The starting design was a 65-residue minibinder against a DNA-binding MarR family transcriptional regulator from Actinomycetes.

Target sequence: MTAAARSAGDPGLTLLLWELHQTARVAARHVDRAVEAAGISTPEFGVLACVNDEPGITRADIARQLHLRPQALTATVDKLQQRGLIDGTASGRGRPSRLTVTDAGRDALDGVWPAIVALNAPGNLGMTEQEALALATRLARLRRLLTEREADPL

Starting design: MRGSYFGQAYYAQYQIVLKLDISDEVFSDLIEHFEDAARRSAPELRRALEEMLREIRAERRRQRA

A model of the two together, with the target as the first chain:
């Protein structure tokens, strides 16, 4: 038995983060199809939903919640503003724009939300409600751990 | 969580906890998830999440009693 053979059994060779990455790419195509009826992309849907749920949210907070670099978020917000789906000028005070969803932006969200919910139904994903909840909470925990590692590197 | 999109997801998870006997591991992970969300949320969503957390914990104690 060689040292190389023992290393081949390393639990890290499950490559869990790679499996997650590949799954996210496939899932994104399904979400893109679901939101396409409103003419928006998956990142645009995410930004709209964040702003709708927390009116006045700043760009920095959205980037933090969606795990986007600020520059990537800027392009998405600019497109949404240009299309009249969000408004960044309503608050008027201070440097950071406070974002709100317009009536058109809310109509877009309401238009695609049933498809988003249906896509996520546990039966459509081959799992029970309990299995889906367990997976979602484990993913949330993993996301927090990785985010904390970024803020406090070894 | 009327008129909230991601708030509906938290509310659905809350309802599952109240109606199903979930494992201690999933319960613990969900509590941490809700606590993190509450810390990052605007006051209205934060209050709703904190209320759900109180109810979830109270129901768990009743189930275990």
């Amino acid at each position: 038995m060689t040292a190389a053979a023992r290393s081949a059994g390393d639990p890290g060779l499950t490559l869990l983060l790679w499996e997650l990455h590949q799954t996210a790419r496939v899932a994104a195509r399904h979400v893109d199809r679901a939101v396409e009826a409103a003419g928006i992309s998956t990142p645009e849907f995410g930004v709209l939903a964040c702003v709708n749920d927390e009116p006045g949210i700043t760009r920095a907070d959205i980037a933090r919640q969606l795990h986007l670099r600020p520059q990537a978020l800027t392009a998405t917000v600019d497109k949404l503003q240009q299309r009249g789906l969000i408004d960044g000028t309503a608050s008027g005070r201070g440097r950071p724009s406070r974002l709100t969803v317009t009536d058109a932006g809310r109509d877009a969200l309401d238009g695609v939300w049933p498809a988003i919910v249906a896509l996520n139904a546990p039966g459509n994903l081959g799992m029970t409600e309990q299995e889906a909840l367990a997976l979602a909470t484990r993913l949330a925990r993993l996301r927090r751990l990785l985010t904390e590692r970024e803020a406090d590197p070894l | 969580m009327r008129g909230s999109y991601f708030g509906q997801a938290y509310y659905a998870q809350y309802q599952i906890v109240l109606k199903l006997d979930i494992s201690d591991e999933v319960f613990s992970d969900l509590i941490e998830h809700f606590e993190d969300a509450a810390r990052r949320s605007a006051p209205e969503l934060r209050r709703a999440l904190e209320e759900m957390l109180r109810e979830i914990r109270a129901e768990r104690r009743r189930q275990r009693a």

All structures and outcomes here are model predictions, not experimental results.

At the start of the binder's first helix, Tyr5 and Phe6 lay against target residues including Ala49, Cys50, Leu109 and Trp113, while their backbone hydrogen-bonded to target Asp53. Binder Gln13, Ile16, Ile22, Val26 and Leu30 surrounded target Leu133. Acidic side chains on the second helix paired with target Arg138, Arg141 and Arg144, and the following loop reached target Glu54.

Each variant mutated the parent, meaning the best binder up to that point.

## Variant 1: Val26 to Leu

Per the model, Val26 to Leu probably did not alter affinity. Both side chains rested on target Leu133 and Ala134, so the extra carbon found no new partner, and nearby binder Asp29 lost contact with target Thr137. The parent was kept.

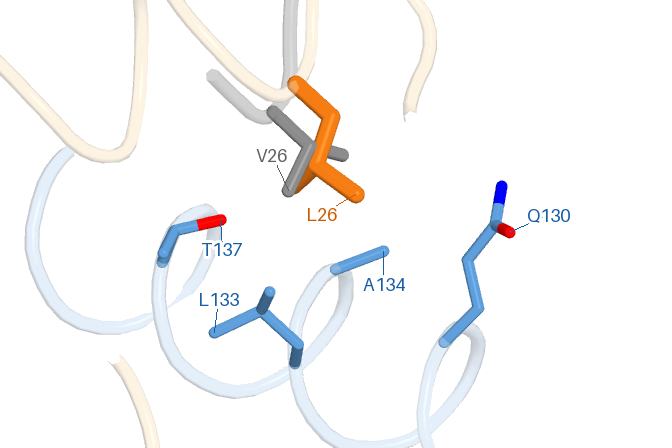
Val26 to Leu, with the old side chain gray, the new one orange, and target Gln130, Leu133, Ala134 and Thr137 blue. Each close-up shows one of several predicted models, with close polar atoms joined by dashes; the text follows the consensus of the predictions, so the two can differ.

## Variant 2: Phe6 to Pro, Gly7 to Asn

Predicted binding after Phe6 to Pro and Gly7 to Asn was greatly reduced, and the binder could not be placed reliably. Both original residues had hydrogen-bonded to target Asp53 through their backbone. Proline lacks a backbone NH and asparagine needs more room than glycine, so either could have disturbed that arrangement.

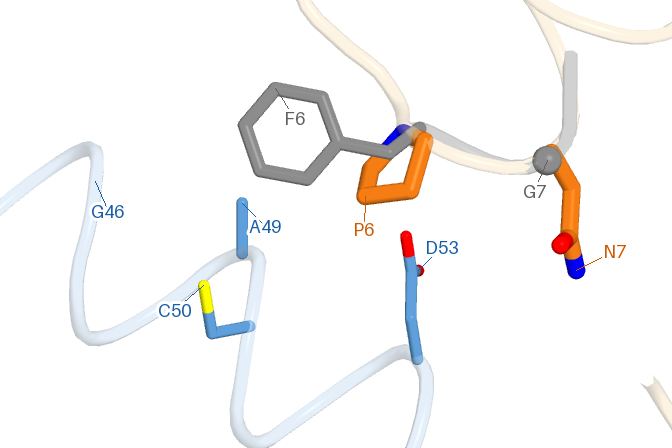
Phe6 to Pro and Gly7 to Asn, overlaid on the parent's pose beside target Gly46, Ala49, Cys50 and Asp53.

## Variant 3: Glu25 to Tyr

Glu25 to Tyr was notable for leaving predicted binding about where it was. On the second helix, a salt bridge to target Arg138 became a hydrogen bond and packing against the same arginine, apparently an even trade. Glu25 stayed.

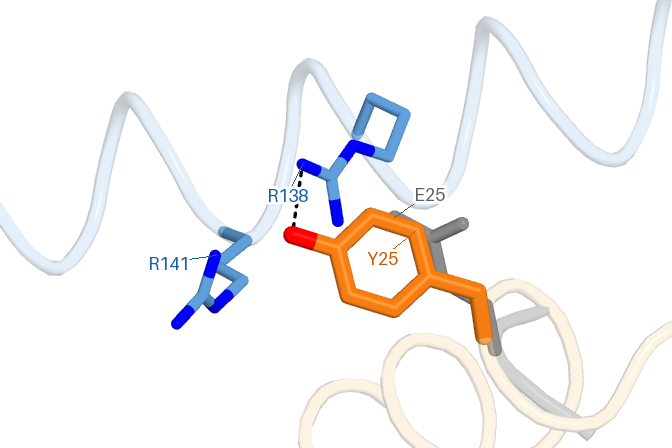
Glu25 to Tyr beside target Arg138 and Arg141.

## Variant 4: Gln8 to Val, Asp36 to Ser

Modelled binding with Gln8 to Val and Asp36 to Ser worsened sharply, leaving no dependable pose. Gln8 had hydrogen-bonded to and leaned on target Trp113, while Asp36 had touched target Arg144. Valine cannot make that bond and serine removes a charge near the arginine, but the two effects were not separated.

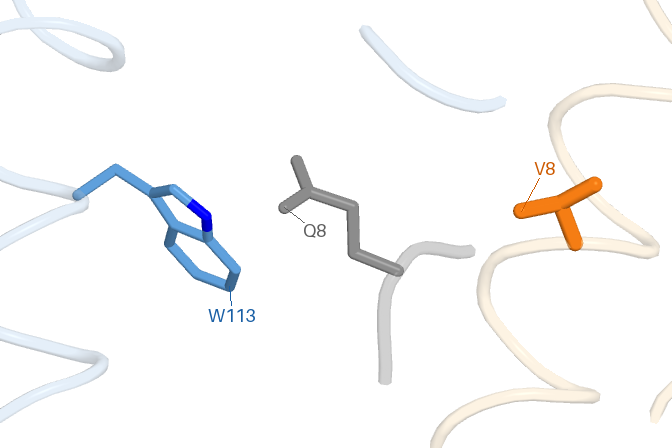
Gln8 to Val, overlaid on the parent's pose beside target Trp113.

## Variant 5: Ser41 to Thr

According to the model, Ser41 to Thr probably lowered affinity. The loop serine had hydrogen-bonded to target Glu54, whereas the variant's placement was uncertain. Threonine keeps the hydroxyl, so that contact does not readily explain the loss.

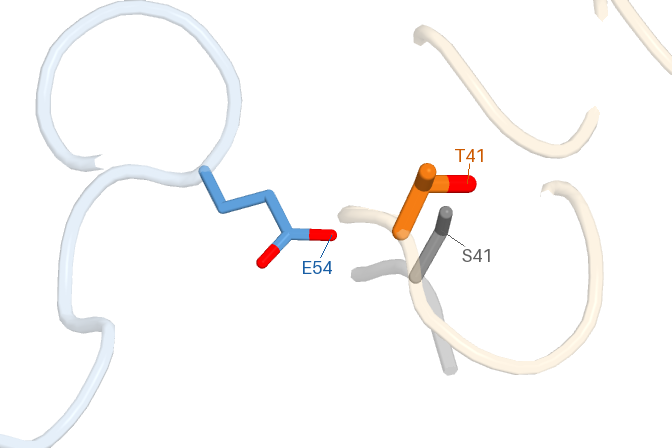
Ser41 to Thr beside target Glu54.

## Variant 6: Leu30 to Arg

After Leu30 to Arg, computed binding was much weaker, and no convincing complex emerged. Leu30 had sat against target Leu133 and Thr137. A long, charged side chain was probably costly to bury in this largely nonpolar patch.

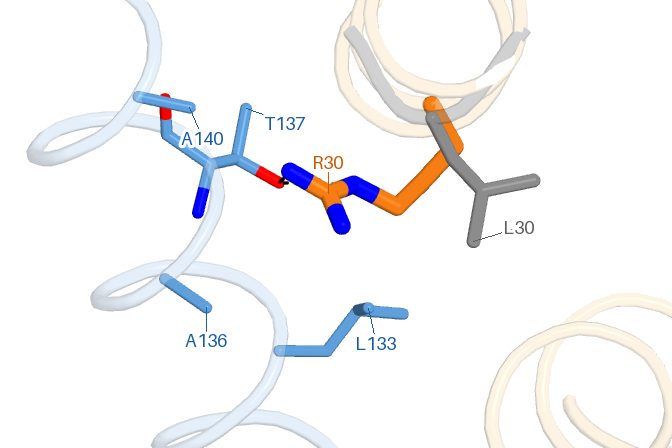
Leu30 to Arg beside target Leu133, Ala136, Thr137 and Ala140.

## Variant 7: Ser4 to Gly

Ser4 to Gly was of interest because it hardly moved predicted binding. The serine's hydrogen bond to target Asp53 disappeared, as did two backbone bonds elsewhere. New contacts, including binder Phe6 with target Leu66 and binder Arg40 with target His67, may have compensated. The parent kept Ser4.

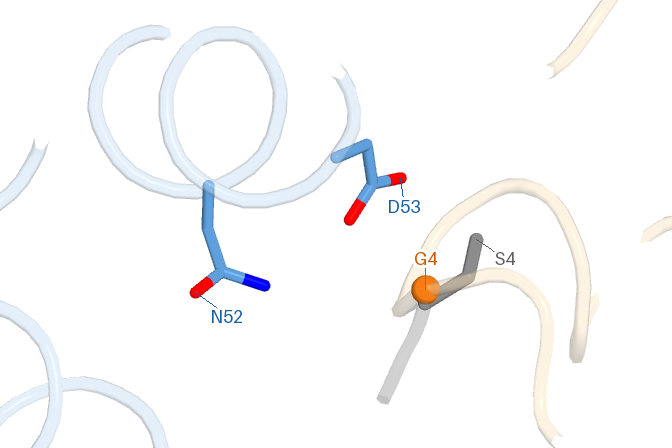
Ser4 to Gly beside target Asn52 and Asp53.

## Variant 8: Phe6 to Glu

Predicted binding with Phe6 to Glu worsened, and the pose became unreliable. The aromatic ring had covered target Ala49 and Cys50. Glutamate likely suited that nonpolar surface poorly, and would also bring negative charge close to target Asp53.

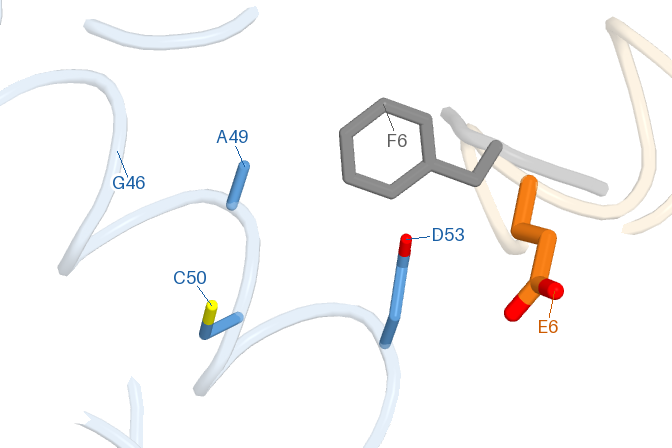
Phe6 to Glu beside target Gly46, Ala49, Cys50 and Asp53.

## Variant 9: Leu20 to Gln

Per the model, Leu20 to Gln probably boosted affinity. In the loop after the first helix, leucine had simply rested against target Gln130, whereas glutamine hydrogen-bonded to both target Glu129 and Gln130. An amide, able to donate and accept hydrogen bonds, seemed a better match for this polar edge. The variant became the parent.

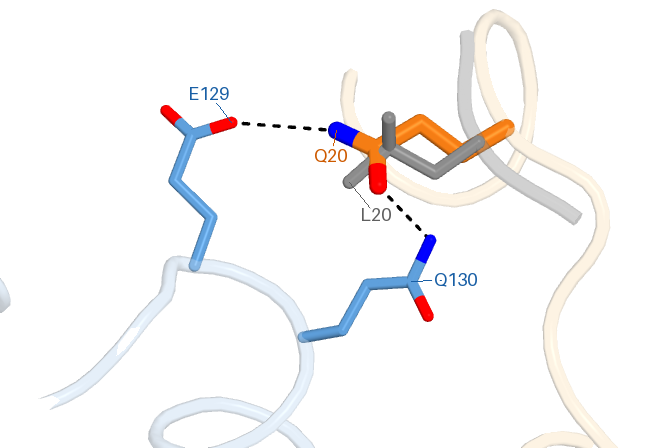
Leu20 to Gln beside target Glu129 and Gln130.

## Variant 10: Ser4 to Glu

Binding after Ser4 to Glu was tentatively predicted to fall. Serine's side chain had hydrogen-bonded to target Asp53. Glutamate held that residue through its backbone, bonded to target Asn52 and formed a salt bridge with target Arg106. However, binder Gly3 lost its bond to Asn52, and binder Gln8 its packing against target Trp113. Those losses, or repulsion from Asp53, may have outweighed the gains.

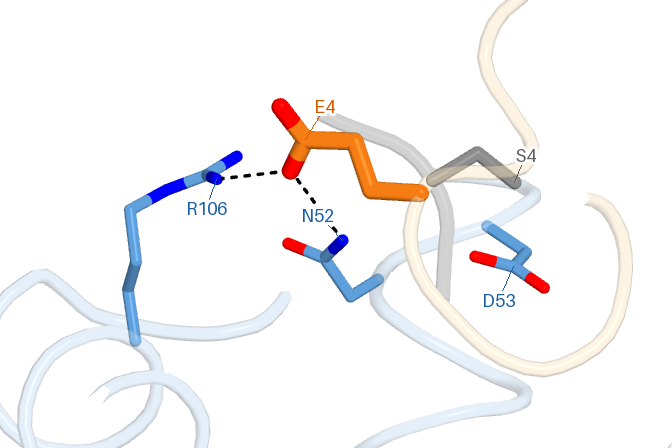
Ser4 to Glu beside target Asn52, Asp53 and Arg106.

## Variant 11: Tyr5 to Ala, Glu25 to Phe

Tyr5 to Ala with Glu25 to Phe stood out for severely impairing predicted binding, with no trustworthy pose. Alanine could hardly replace tyrosine's packing against target Asn52, Leu109 and Trp113, or its hydrogen bonding to target Asp110. Phenylalanine gave up the charge that paired with target Arg138. Since position 25 had tolerated a ring, losing Tyr5 was the likelier cause, though it was not tested alone.

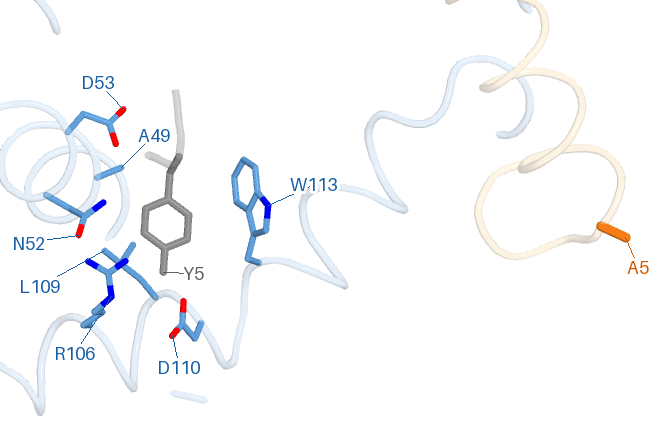
Tyr5 to Ala, overlaid on the parent's pose beside target Asn52, Asp53, Leu109, Asp110 and Trp113.

## Variant 12: Phe6 to His, Gln13 to Trp

With Phe6 to His and Gln13 to Trp, computed binding worsened greatly and the binder's position was unresolved. Histidine offered target Ala49 and Cys50 a smaller, more polar ring, while tryptophan may have crowded target Leu133. Either could have been responsible.

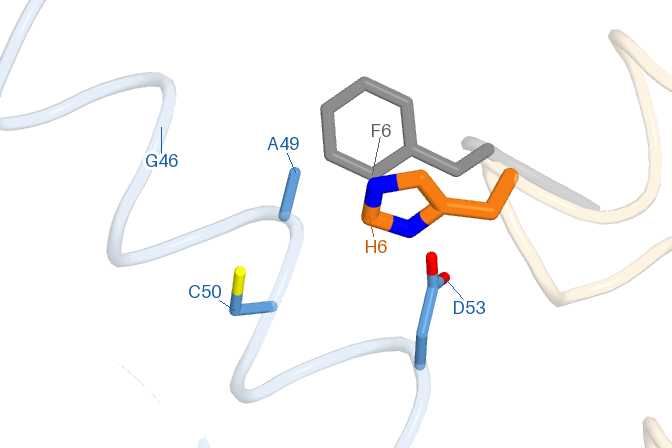
Phe6 to His beside target Gly46, Ala49, Cys50 and Asp53.

## Variant 13: Glu44 to Arg

The model indicated that Glu44 to Arg probably raised affinity. Glu44, on the third helix, had no stable target partner, whereas arginine lay against target Glu54 and made a backbone hydrogen bond with it. Binder Arg40 and Ala42 reached target His67 and Ile57, respectively, although some other contacts lapsed. Reversing the charge near an acidic loop plausibly helped, even without a salt bridge. Arg44 was carried forward.

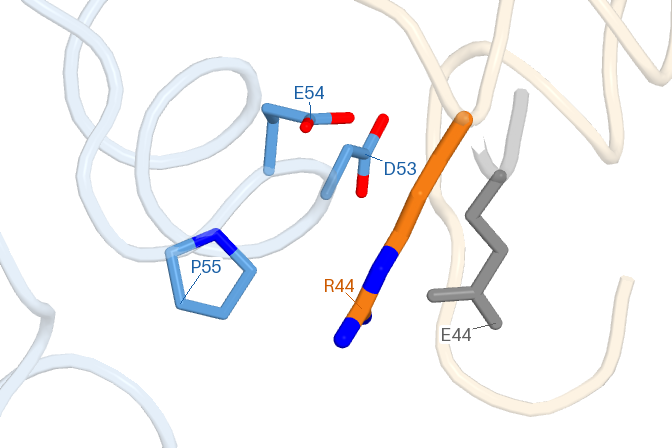
Glu44 to Arg beside target Asp53, Glu54 and Pro55.

## Variant 14: Ser4 to Thr, Leu30 to Val

Binding after Ser4 to Thr and Leu30 to Val was tentatively predicted to improve. Threonine traded the hydrogen bond to target Asp53 for packing, and valine kept leucine's contacts with target Leu133 and Thr137. Binder Gly7 and Asp21 gained backbone bonds to target Asp53 and Gln130, respectively, while binder Gln8 left target Trp113. The binder may have settled differently, but neither mutation could be credited alone. Both entered the parent.

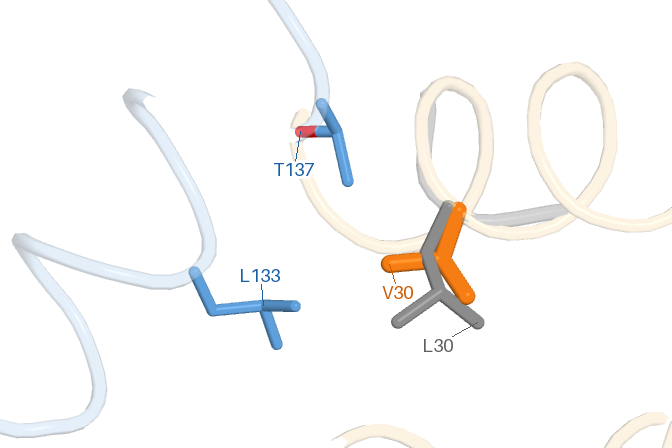
Leu30 to Val beside target Leu133 and Thr137.

## Variant 15: Gln13 to Lys, Pro43 to Glu

Gln13 to Lys with Pro43 to Glu merited a note because it greatly impaired modelled binding and left no credible pose. Gln13 had touched target Leu133, and Pro43 had only grazed target Glu54. A charge beside the leucine, or an acid beside the glutamate, could each have been unfavorable.

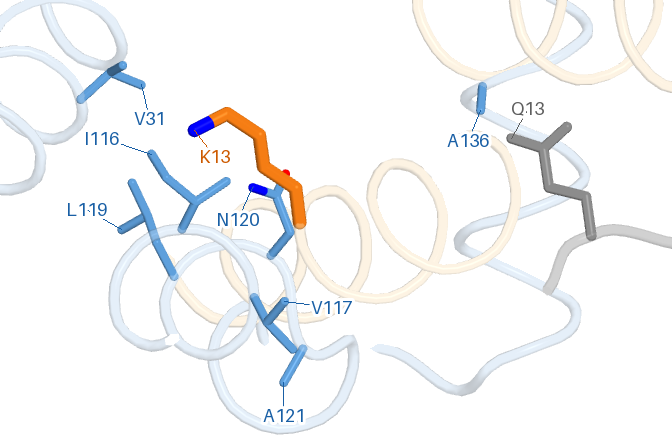
Gln13 to Lys, overlaid on the parent's pose with target residues including Ile116, Val117, Leu119 and Asn120.

## Variant 16: Val26 to Leu

Predicted binding with Val26 to Leu improved on this parent, and the mutation was kept. Leucine again shared valine's partners, target Leu133 and Ala134, but now binder Asp29 regained target Thr137 and binder Glu32 packed against target Arg144. The same mutation had been neutral in variant 1. Perhaps the smaller Val30, one helical turn away, made room, although the parents also differed elsewhere.

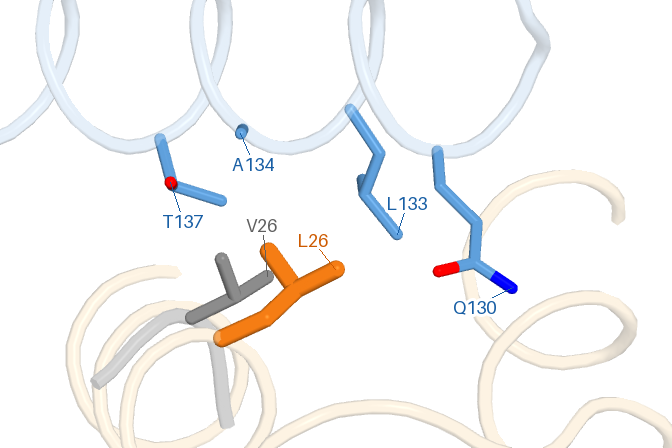
Val26 to Leu beside target Gln130, Leu133, Ala134 and Thr137.

## The final design

Variant 16 was the best overall, carrying Thr4, Gln20, Leu26, Val30 and Arg44. It was predicted to bind far better than the start, with a confidently modelled interface.

Final sequence: MRGTYFGQAYYAQYQIVLKQDISDELFSDVIEHFEDAARRSAPRLRRALEEMLREIRAERRRQRA

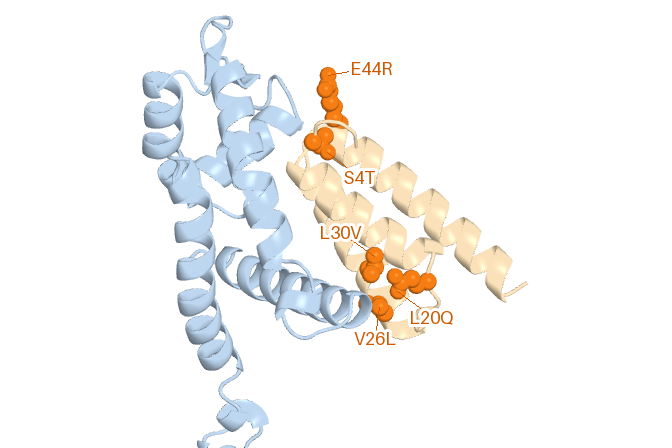
The final complex, with the target pale blue, the binder pale orange and side chains that differ from the start as orange spheres.

## What the target wants

The predictions favored aromatic residues at binder positions 5 and 6: tyrosine against target Leu109, Asp110 and Trp113, and phenylalanine over target Ala49 and Cys50, with the adjoining backbone free to bond to target Asp53. Around target Leu133, they favored aliphatic side chains, with Leu26 and Val30 the best pairing tried.

At the edges, they preferred an amide at binder position 20 and arginine at 44. The second helix retained its acids facing the target's arginines, although position 25 also accepted tyrosine, and position 4 accommodated small, uncharged residues.

The predictions argued against glutamate at binder positions 4 or 6, arginine at 30 and threonine at 41. Replacing Tyr5, Gly7, Gln8, Gln13, Asp36 or Pro43 also looked risky, though that evidence came only from paired mutations.